Engineer: The target is a bacterial glyoxalase/bleomycin resistance/extradiol dioxygenase family protein.

Target sequence: MLHHVSFGVADIERSAAFYDAVLGALGYVRVWEDLRPNEPDQAVGYGLPGGGDKFTLKLRDERARSPGAGFHLAFAAPSRQAVSQFHQAALAHGGVDNGGPGLRAHYGPTYFAAFVIDPDGHHIEAVCKSER

Starting nanobody, numbered sequentially: DVQLVESGGGSVQAGGSLRLSCAASGRTSSINQMAWFRQAPGKEREFVVAILLRSGFTSYADSVKGRFTISVDNAKDTVYLQMNSLKPEDTAVYYCAARLRRRPSGEGFDYWGLGTQVTVSS

Co-folded model of the target and the binder:
């Protein structure tokens, strides 16, 4: 299935602070980085501890921001608490609320999710499909 | 073109401490991340700890949090693993690994050492 994904971001330091917090709530960590201040070709990669960089932020200019309407990325969450912590972390780090933690029964009886918009306009979600 | 050499392994009683070293040589400026993995006989290799060399950002396996600490001596291209409160379950060959500075591709670690044995007796 999906091997990896990357987002273009306007401000790599801002986006790394955001994703450190929101992905940290889900158990994902920074596993790769190429941060060279004032240079245009920077990136930060996230994944499971000891694993590969499955999600990457790439510094780009204004033209390489969110793809726009219909774009969406959902991250797997290990628990309902992690979904709620993801949402709280996003709001604390410059994200915009796009749907609070809760069941979405029309997607299934255990579908518990939260939705936010990241600092560059990417629509993201954390979802847990277990009863806990 | 990167070589990793572990040292500092040995035998210790439960509750004791050891400090492992991993010396990197060759094209060490190409290294982005260094990590320790371990493998006990008959078990899969498992992640222990990693550090991003530039930022100092660390991540630990849950089984070692609070007992193990990774650190770096950039002047010597060496990382250390301080292992405290050792348990028999920590018995394994400990491997140093390095990930190169390159564009993200979802790949694992590029270079591995030959390992150093750690034995914790009860």
């Amino acid at each position: 299935m999906l091997h990896h994904v990357s987002f273009g971001v306007a401000d790599i330091e801002r986006s790394a602070a955001f994703y450190d917090a929101v992905l940290g709530a889900l158990g994902y960590v920074r596993v790769w980085e190429d941060l060279r201040p004032n240079e245009p070709d920077q990136a930060v990669g996230y994944g499971l501890p000891g694993g590969g960089d499955k999600f990457t932020l790439k510094l780009r200019d204004e033209r390489a921001r969110s793809p726009g309407a219909g774009f969406h990325l959902a991250f797997a969450a290990p628990s309902r608490q992690a979904v709620s912590q993801f949402h709280q972390a996003a709001l604390a780090h410059g994200g915009v609320d796009n749907g609070g933690p809760g069941l979405r029964a029309h997607y299934g009886p255990t579908y518990f999710a939260a939705f936010v918009i990241d600092p560059d306009g990417h629509h993201i979600e954390a979802v847990c499909k277990s009863e806990r | 073109d990167v070589q990793l050499v572990e040292s500092g392994g040995g035998s210790v009683q439960a509750g004791g401490s050891l400090r492992l070293s991993c010396a990197a040589s060759g094209r060490t400026s190409s290294i982005n991340q260094m990590a320790w993995f371990r493998q006990a006989p008959g078990k899969e290799r498992e992640f222990v700890v990693a550090i991003l060399l530039r930022s100092g950002f660390t991540s630990y396996a849950d089984s070692v949090k609070g007992r193990f600490t990774i650190s770096v001596d950039n002047a010597k291209d060496t990382v250390y693993l301080q292992m405290n409160s050792l348990k028999p379950e920590d018995t394994a060959v400990y491997y140093c690994a390095a990930r190169l500075r390159r564009r993200p591709s979802g790949e694992g670690f590029d270079y591995w050492g030959l390992g150093t044995q750690v034995t914790v007796s009860s």

Analyst: All structures and outcomes here are computed, not measured.

Engineer: What does Asn32Ser/Arg103Thr/Glu107Pro do to the nanobody?

Analyst: It is predicted to bind more weakly. In CDR1, Ser32 keeps asparagine's hydrogen bond to the target's Glu33 backbone but loses contact with target Trp32. Both CDR3 positions only graze the target before and after. The start remains the working design.

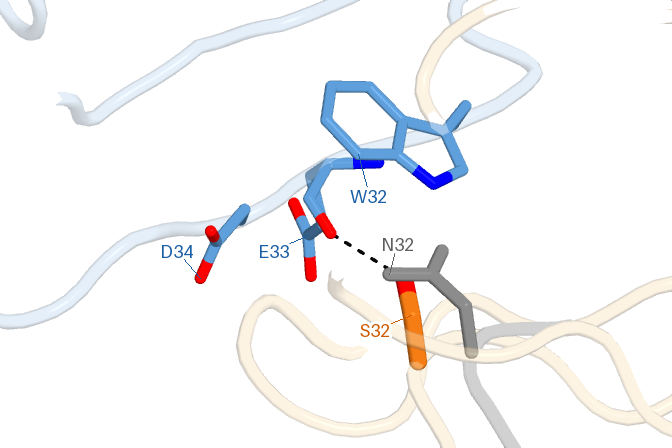
Asn32Ser near target Trp32, Glu33 and Asp34, with the old side chain gray, the new orange and the target blue. These views use one predicted model apiece and draw its polar contacts as dashes; the discussion ignores those that don't recur across predictions.

Engineer: And Arg54Gln/Ser55Tyr/Arg101Phe?

Analyst: Affinity is expected to fall. In CDR2, Gln54 still bonds to the target's Leu35 backbone, and in CDR3, Phe101 reaches target Asp34. But Tyr55 trades serine's hydrogen bonds with target Glu33 for contact with Leu35, possibly a poor exchange.

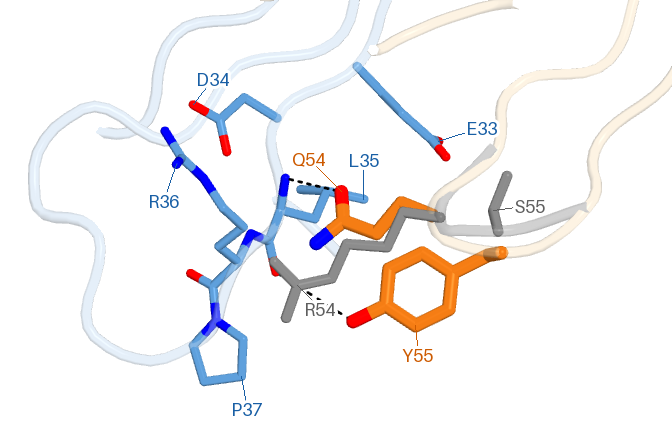
Arg54Gln/Ser55Tyr beside target Glu33 through Pro37.

Engineer: How about Ser59Arg/Pro104Glu?

Analyst: Predicted binding is about the same, so neither is kept. Arg59 reaches beyond target Val29 to Val31 and bonds to the Pro49 backbone, while position 104 stays peripheral. The nanobody repositions and loses CDR1 and framework contacts, perhaps cancelling the gains.

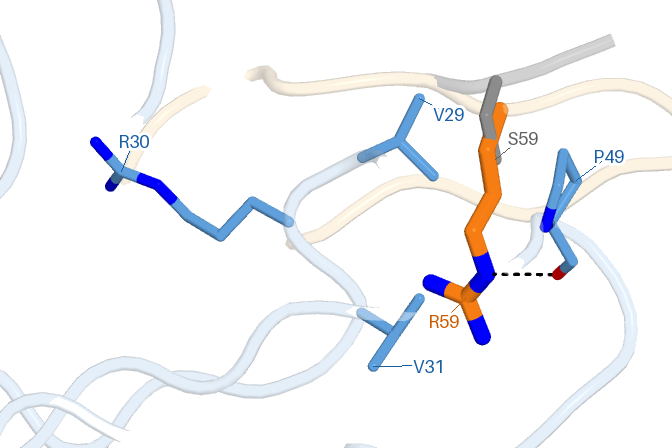
Ser59Arg with target Val29, Arg30, Val31 and Pro49.

Engineer: Ser105Pro alone?

Analyst: Expected affinity is essentially unchanged, and the working design stands. Proline rests against target Trp32, where serine made only glancing contacts, but neighboring Gly106 loses a backbone hydrogen bond to target Lys54.

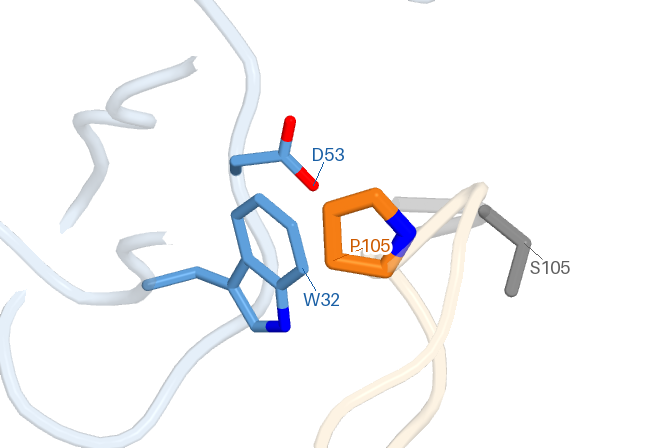
Ser105Pro near target Trp32 and Asp53, with the old binder laid onto the new pose.

Engineer: What comes of Leu52Gln/Arg54Gln/Arg99Thr?

Analyst: This design is less likely to bind, by the model. Polar Gln52 loses leucine's contacts with target Arg30 and Trp32. Short Thr99 loses arginine's packing against Trp32 and its bond to the target's Gly51 backbone. Gln54 keeps its bond to target Leu35, so poorer coverage of the tryptophan may be the cost.

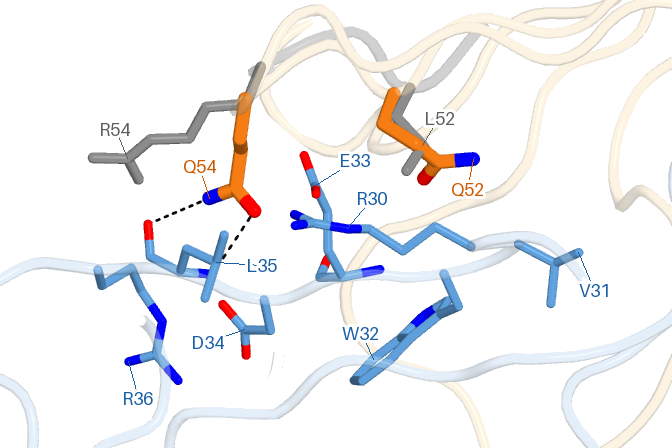
Leu52Gln/Arg54Gln along target Arg30 through Arg36.

Engineer: And Arg101Leu?

Analyst: It is predicted to bind more tightly and becomes the working design. Arginine only brushed target Trp32, whereas leucine lies against both Trp32 and Asp34. The binder's Ser105 also meets Trp32, and its Arg103 forms a salt bridge with Asp34. A compact hydrophobic side chain seems to settle CDR3 around the ring, despite some lost CDR1 and framework contacts.

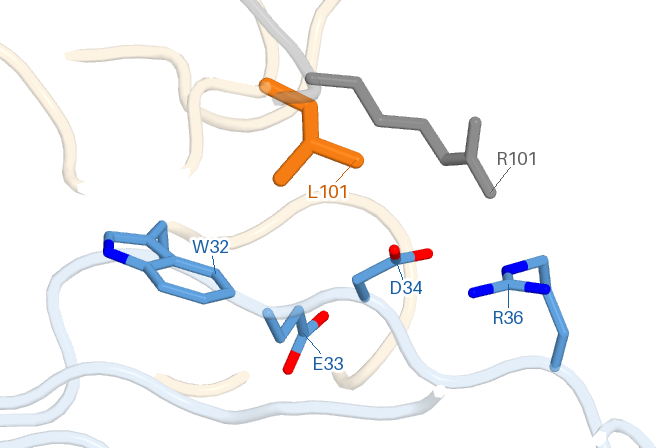
Arg101Leu with target Trp32, Glu33, Asp34 and Arg36.

Engineer: What about Leu52Phe/Arg99Tyr/Phe109Tyr?

Analyst: By the model, it is far less likely to bind. Leu52 lay along target Arg30, Trp32 and Glu33, Arg99 bonded to target Gly51, and Phe109 touched target Gly50. The mutant has no reliable placement, so its contacts can't be compared.

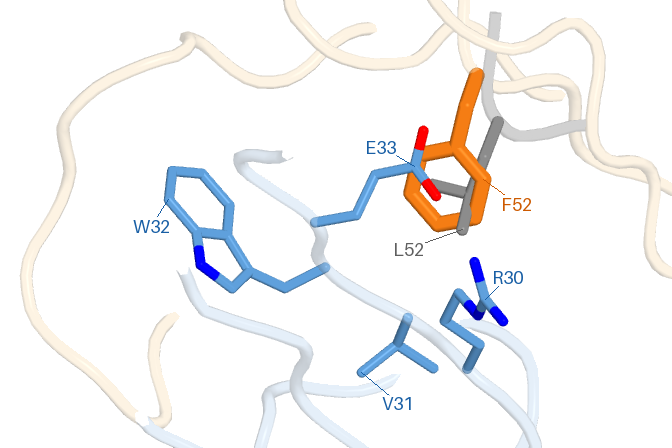
Leu52Phe near target Arg30 through Glu33.

Engineer: Ser105Gly?

Analyst: That is expected to reduce affinity. In the working design, Ser105 touches target Trp32 and hydrogen-bonds to target Asp53. Glycine retains only a bond through its backbone, and the binder's Arg103 loses its salt bridge. Having a side chain here probably helps steady the loop.

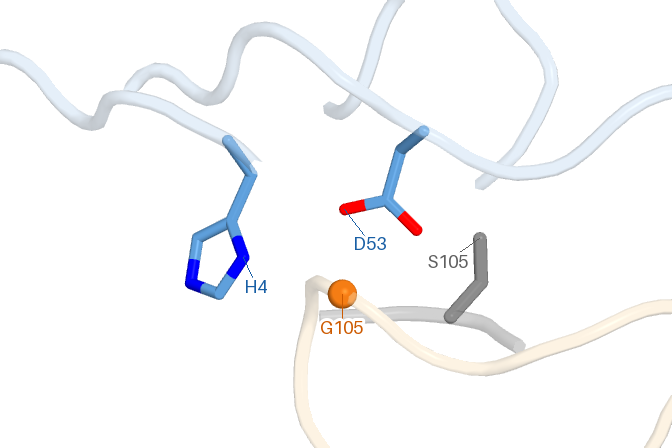
Ser105Gly near target His4 and Asp53, with the old binder laid onto the new pose.

Engineer: And Leu52Phe by itself?

Analyst: Predicted binding is much weaker. Phenylalanine keeps leucine's partners and adds target Val31, but binder Ser55 loses its backbone bond to target Glu33, and Arg103 its salt bridge to target Asp34. The ring may be too bulky to let its neighbors sit properly, which could also explain the preceding triple mutant.

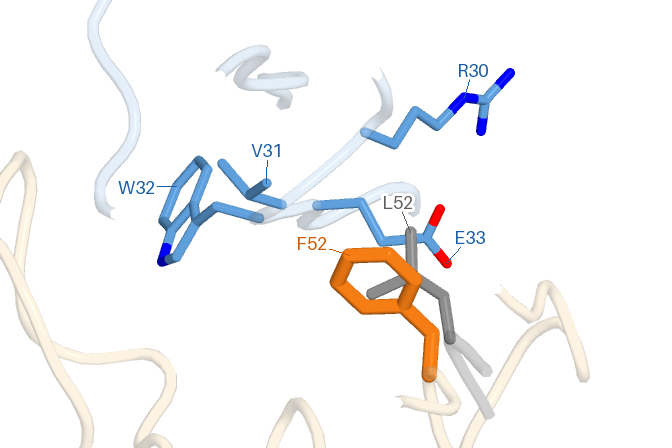
Leu52Phe against target Arg30, Val31, Trp32 and Glu33.

Engineer: What does Gln33Arg/Arg102Pro give?

Analyst: The pair is expected to enhance affinity, and both join the working design. The binder's Gln33 hardly reached the target, while Arg33 lies against target Val31 and bonds to the Pro49 backbone. Position 102 goes from marginal contact to none that persists. Binder Arg99 gains a salt bridge with target Asp53 as Arg103 loses its own. Neither mutation can be credited separately.

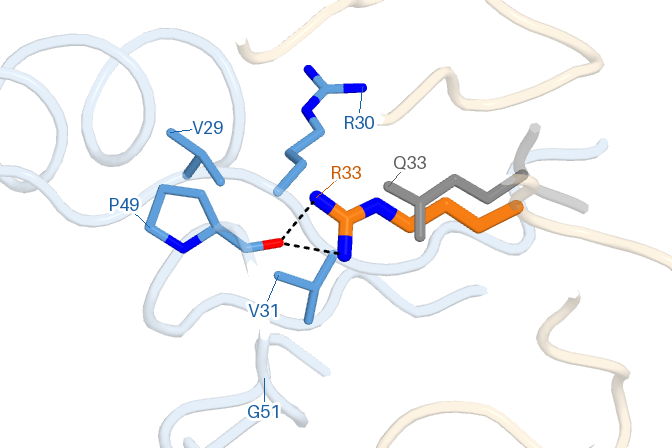
Gln33Arg with target Val29, Arg30, Val31, Pro49 and Gly51.

Engineer: Pro104Gly/Gly108Phe?

Analyst: It is predicted to bind more weakly. Phe108 makes firmer contact with target Gly51, but Gly104 loses proline's light touch on target Asp53, and binder Gly106 loses its backbone bond there. CDR3 may be held less well.

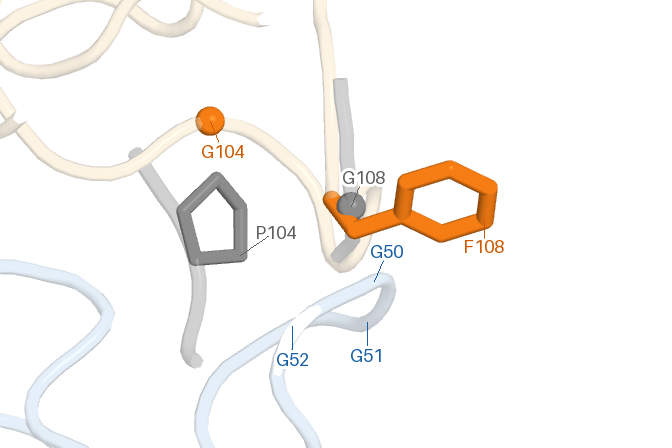
Pro104Gly/Gly108Phe near target Gly50, Gly51 and Gly52.

Engineer: And Arg99Ala/Pro104Gly?

Analyst: Binding is less likely, by the model. Alanine can replace neither arginine's contact with target Trp32 nor its salt bridge with target Asp53. Gly104 again has no lasting partner, and Gly106 loses the same bond.

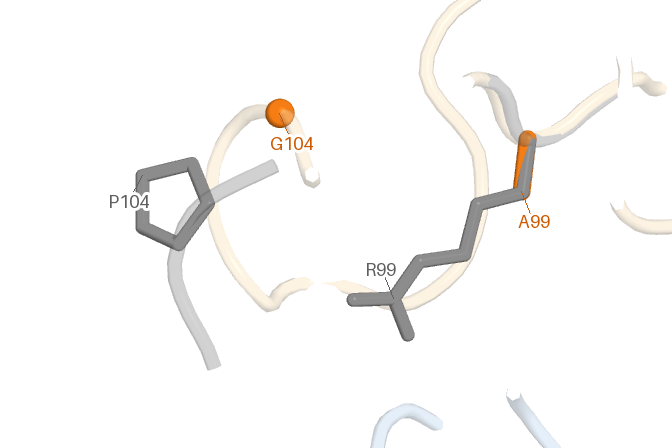
Arg99Ala/Pro104Gly, with the old binder laid onto the new pose and no target residue near enough to draw.

Engineer: What about Pro104Gly/Gly108Phe/Phe109Tyr?

Analyst: This is predicted to bind more tightly and becomes the working design. The nanobody settles differently: Gly104 now makes a backbone hydrogen bond to target Trp32, and CDR2 gains contacts with target Asp20, Val31 and Glu33, though binder Arg33 loses its hold. Only Phe109Tyr separates this from the earlier Pro104Gly/Gly108Phe, so it tips this combination. Yet Phe108 and Tyr109 keep no stable target contact, suggesting an indirect effect on loop shape.

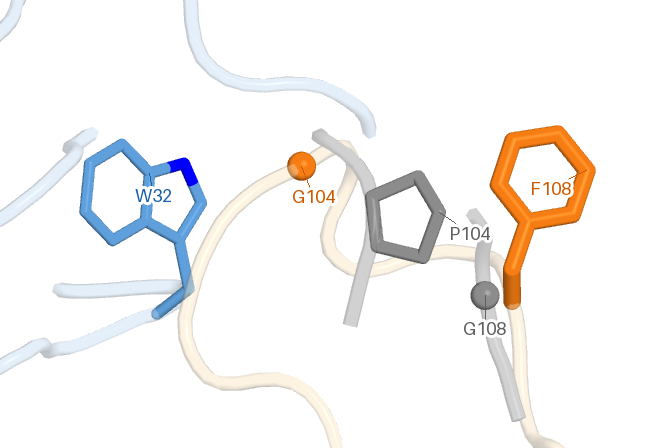
Pro104Gly/Gly108Phe near target Trp32, with the old binder laid onto the new pose.

Engineer: Arg33Leu/Gly104Asn?

Analyst: A large drop in affinity is expected. Leu33 meets target Val31 more fully than arginine now does, but Asn104 loses glycine's bond to target Trp32, and CDR2 sheds several contacts. This loop shape may need glycine's backbone freedom, though the two mutations aren't separated.

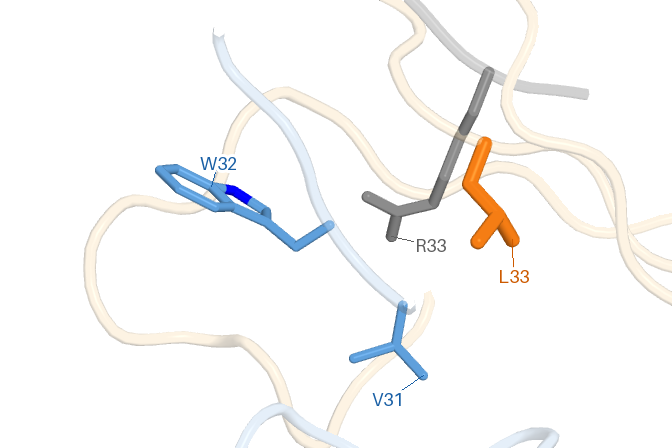
Arg33Leu beside target Val31 and Trp32.

Engineer: And Arg54Tyr?

Analyst: Weaker binding is predicted. Tyrosine preserves the hydrogen bonds to target Glu33 and Leu35, but leans against Leu35 instead of Glu33. Binder Arg103 also loses its contact with target Asp34 and its salt bridge with Asp41. Arginine's flexibility and charge may suit this acidic stretch better.

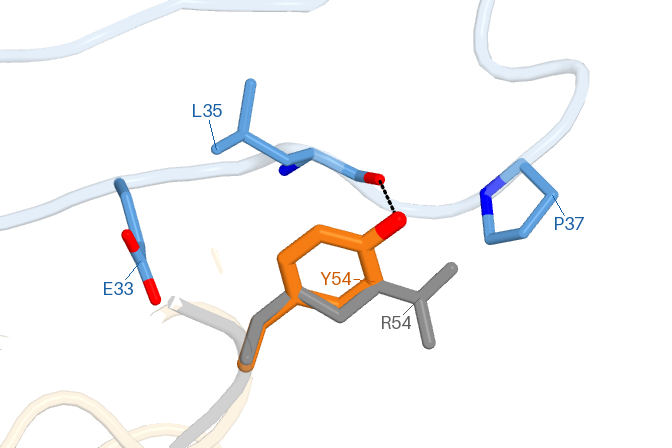
Arg54Tyr with target Glu33, Leu35 and Pro37.

Engineer: Ser55Arg/Phe57Trp/Arg103Val?

Analyst: It is much less likely to bind, by the model, and no trustworthy arrangement emerges. The mutations replace Ser55, bonded to target Arg30 and Glu33; Phe57, against target Asp20, Val29 and Arg30; and Arg103, paired with target Asp34 and Asp41. Added bulk, lost charge or both could be responsible.

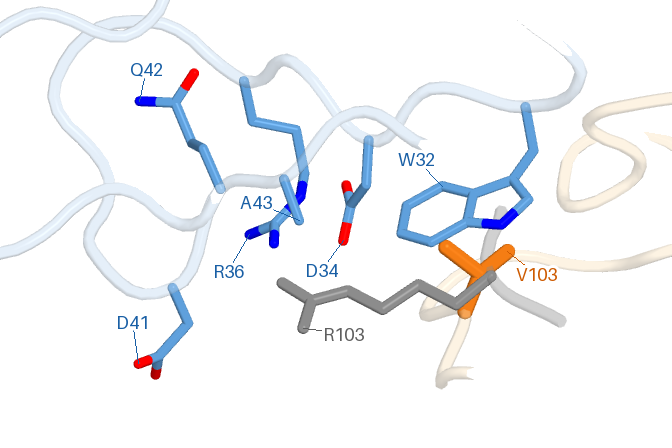
Arg103Val near target Trp32, Asp34, Arg36 and Asp41.

Engineer: How does Arg54Ser/Phe57Tyr/Gly106Gln fare?

Analyst: It is predicted to bind far more weakly. Tyr57 keeps phenylalanine's contacts and adds a bond to the target's Arg30 backbone. However, Ser54 loses the bond to target Leu35, and Gln106 loses glycine's backbone pairing with target Gly51. The nanobody moves and Arg103 loses packing, suggesting that both loops are loosened.

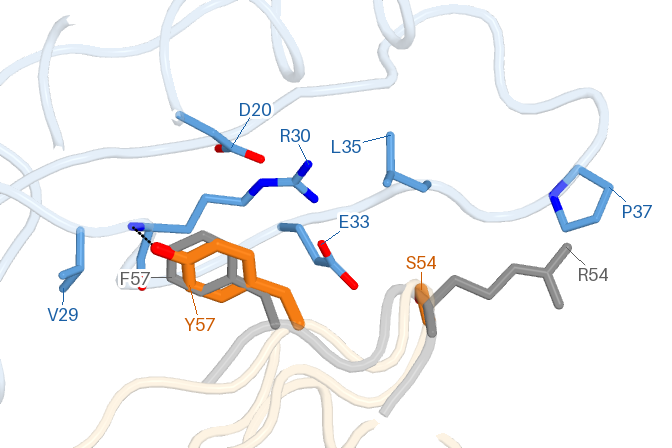
Arg54Ser/Phe57Tyr with target Asp20, Val29, Arg30, Glu33, Leu35 and Pro37.

Engineer: Which design is best overall?

Analyst: The one carrying Gln33Arg/Arg101Leu/Arg102Pro/Pro104Gly/Gly108Phe/Phe109Tyr. It is predicted to bind far more tightly than the start, with a confidently modelled interface.

Final sequence: DVQLVESGGGSVQAGGSLRLSCAASGRTSSINRMAWFRQAPGKEREFVVAILLRSGFTSYADSVKGRFTISVDNAKDTVYLQMNSLKPEDTAVYYCAARLLPRGSGEFYDYWGLGTQVTVSS

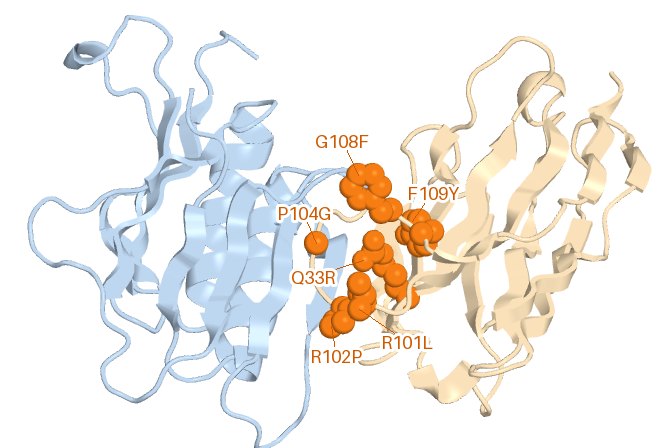
The final complex, with the target pale blue, the binder pale orange and side chains differing from the start as orange spheres.

Engineer: So what does this target want from a binder?

Analyst: The predictions favor covering its Val29 to Asp34 strand with modest hydrophobic side chains and hydrogen bonds. In CDR2, that means leucine at 52, arginine at 54 reaching target Glu33 and Leu35, a small hydroxyl at 55 and phenylalanine at 57. Binder Asn32 adds a bond to the Glu33 backbone, and framework Phe47 covers target Pro49 and Gly50.

In CDR3, they favor leucine at 101, serine over glycine at 105, and Arg103 pairing with target Asp34 and Asp41 despite nearby Arg36. Glycines at 104 and 106 supply backbone bonds to target Trp32 and Gly51, with Gly104 and Phe108 favored when Tyr109 accompanies them.

They disfavor aromatic rings at 52 and 54, and combinations that shorten Arg99 or strip away these polar contacts. Extra packing at one position is not enough if neighboring hydrogen bonds and salt bridges are lost.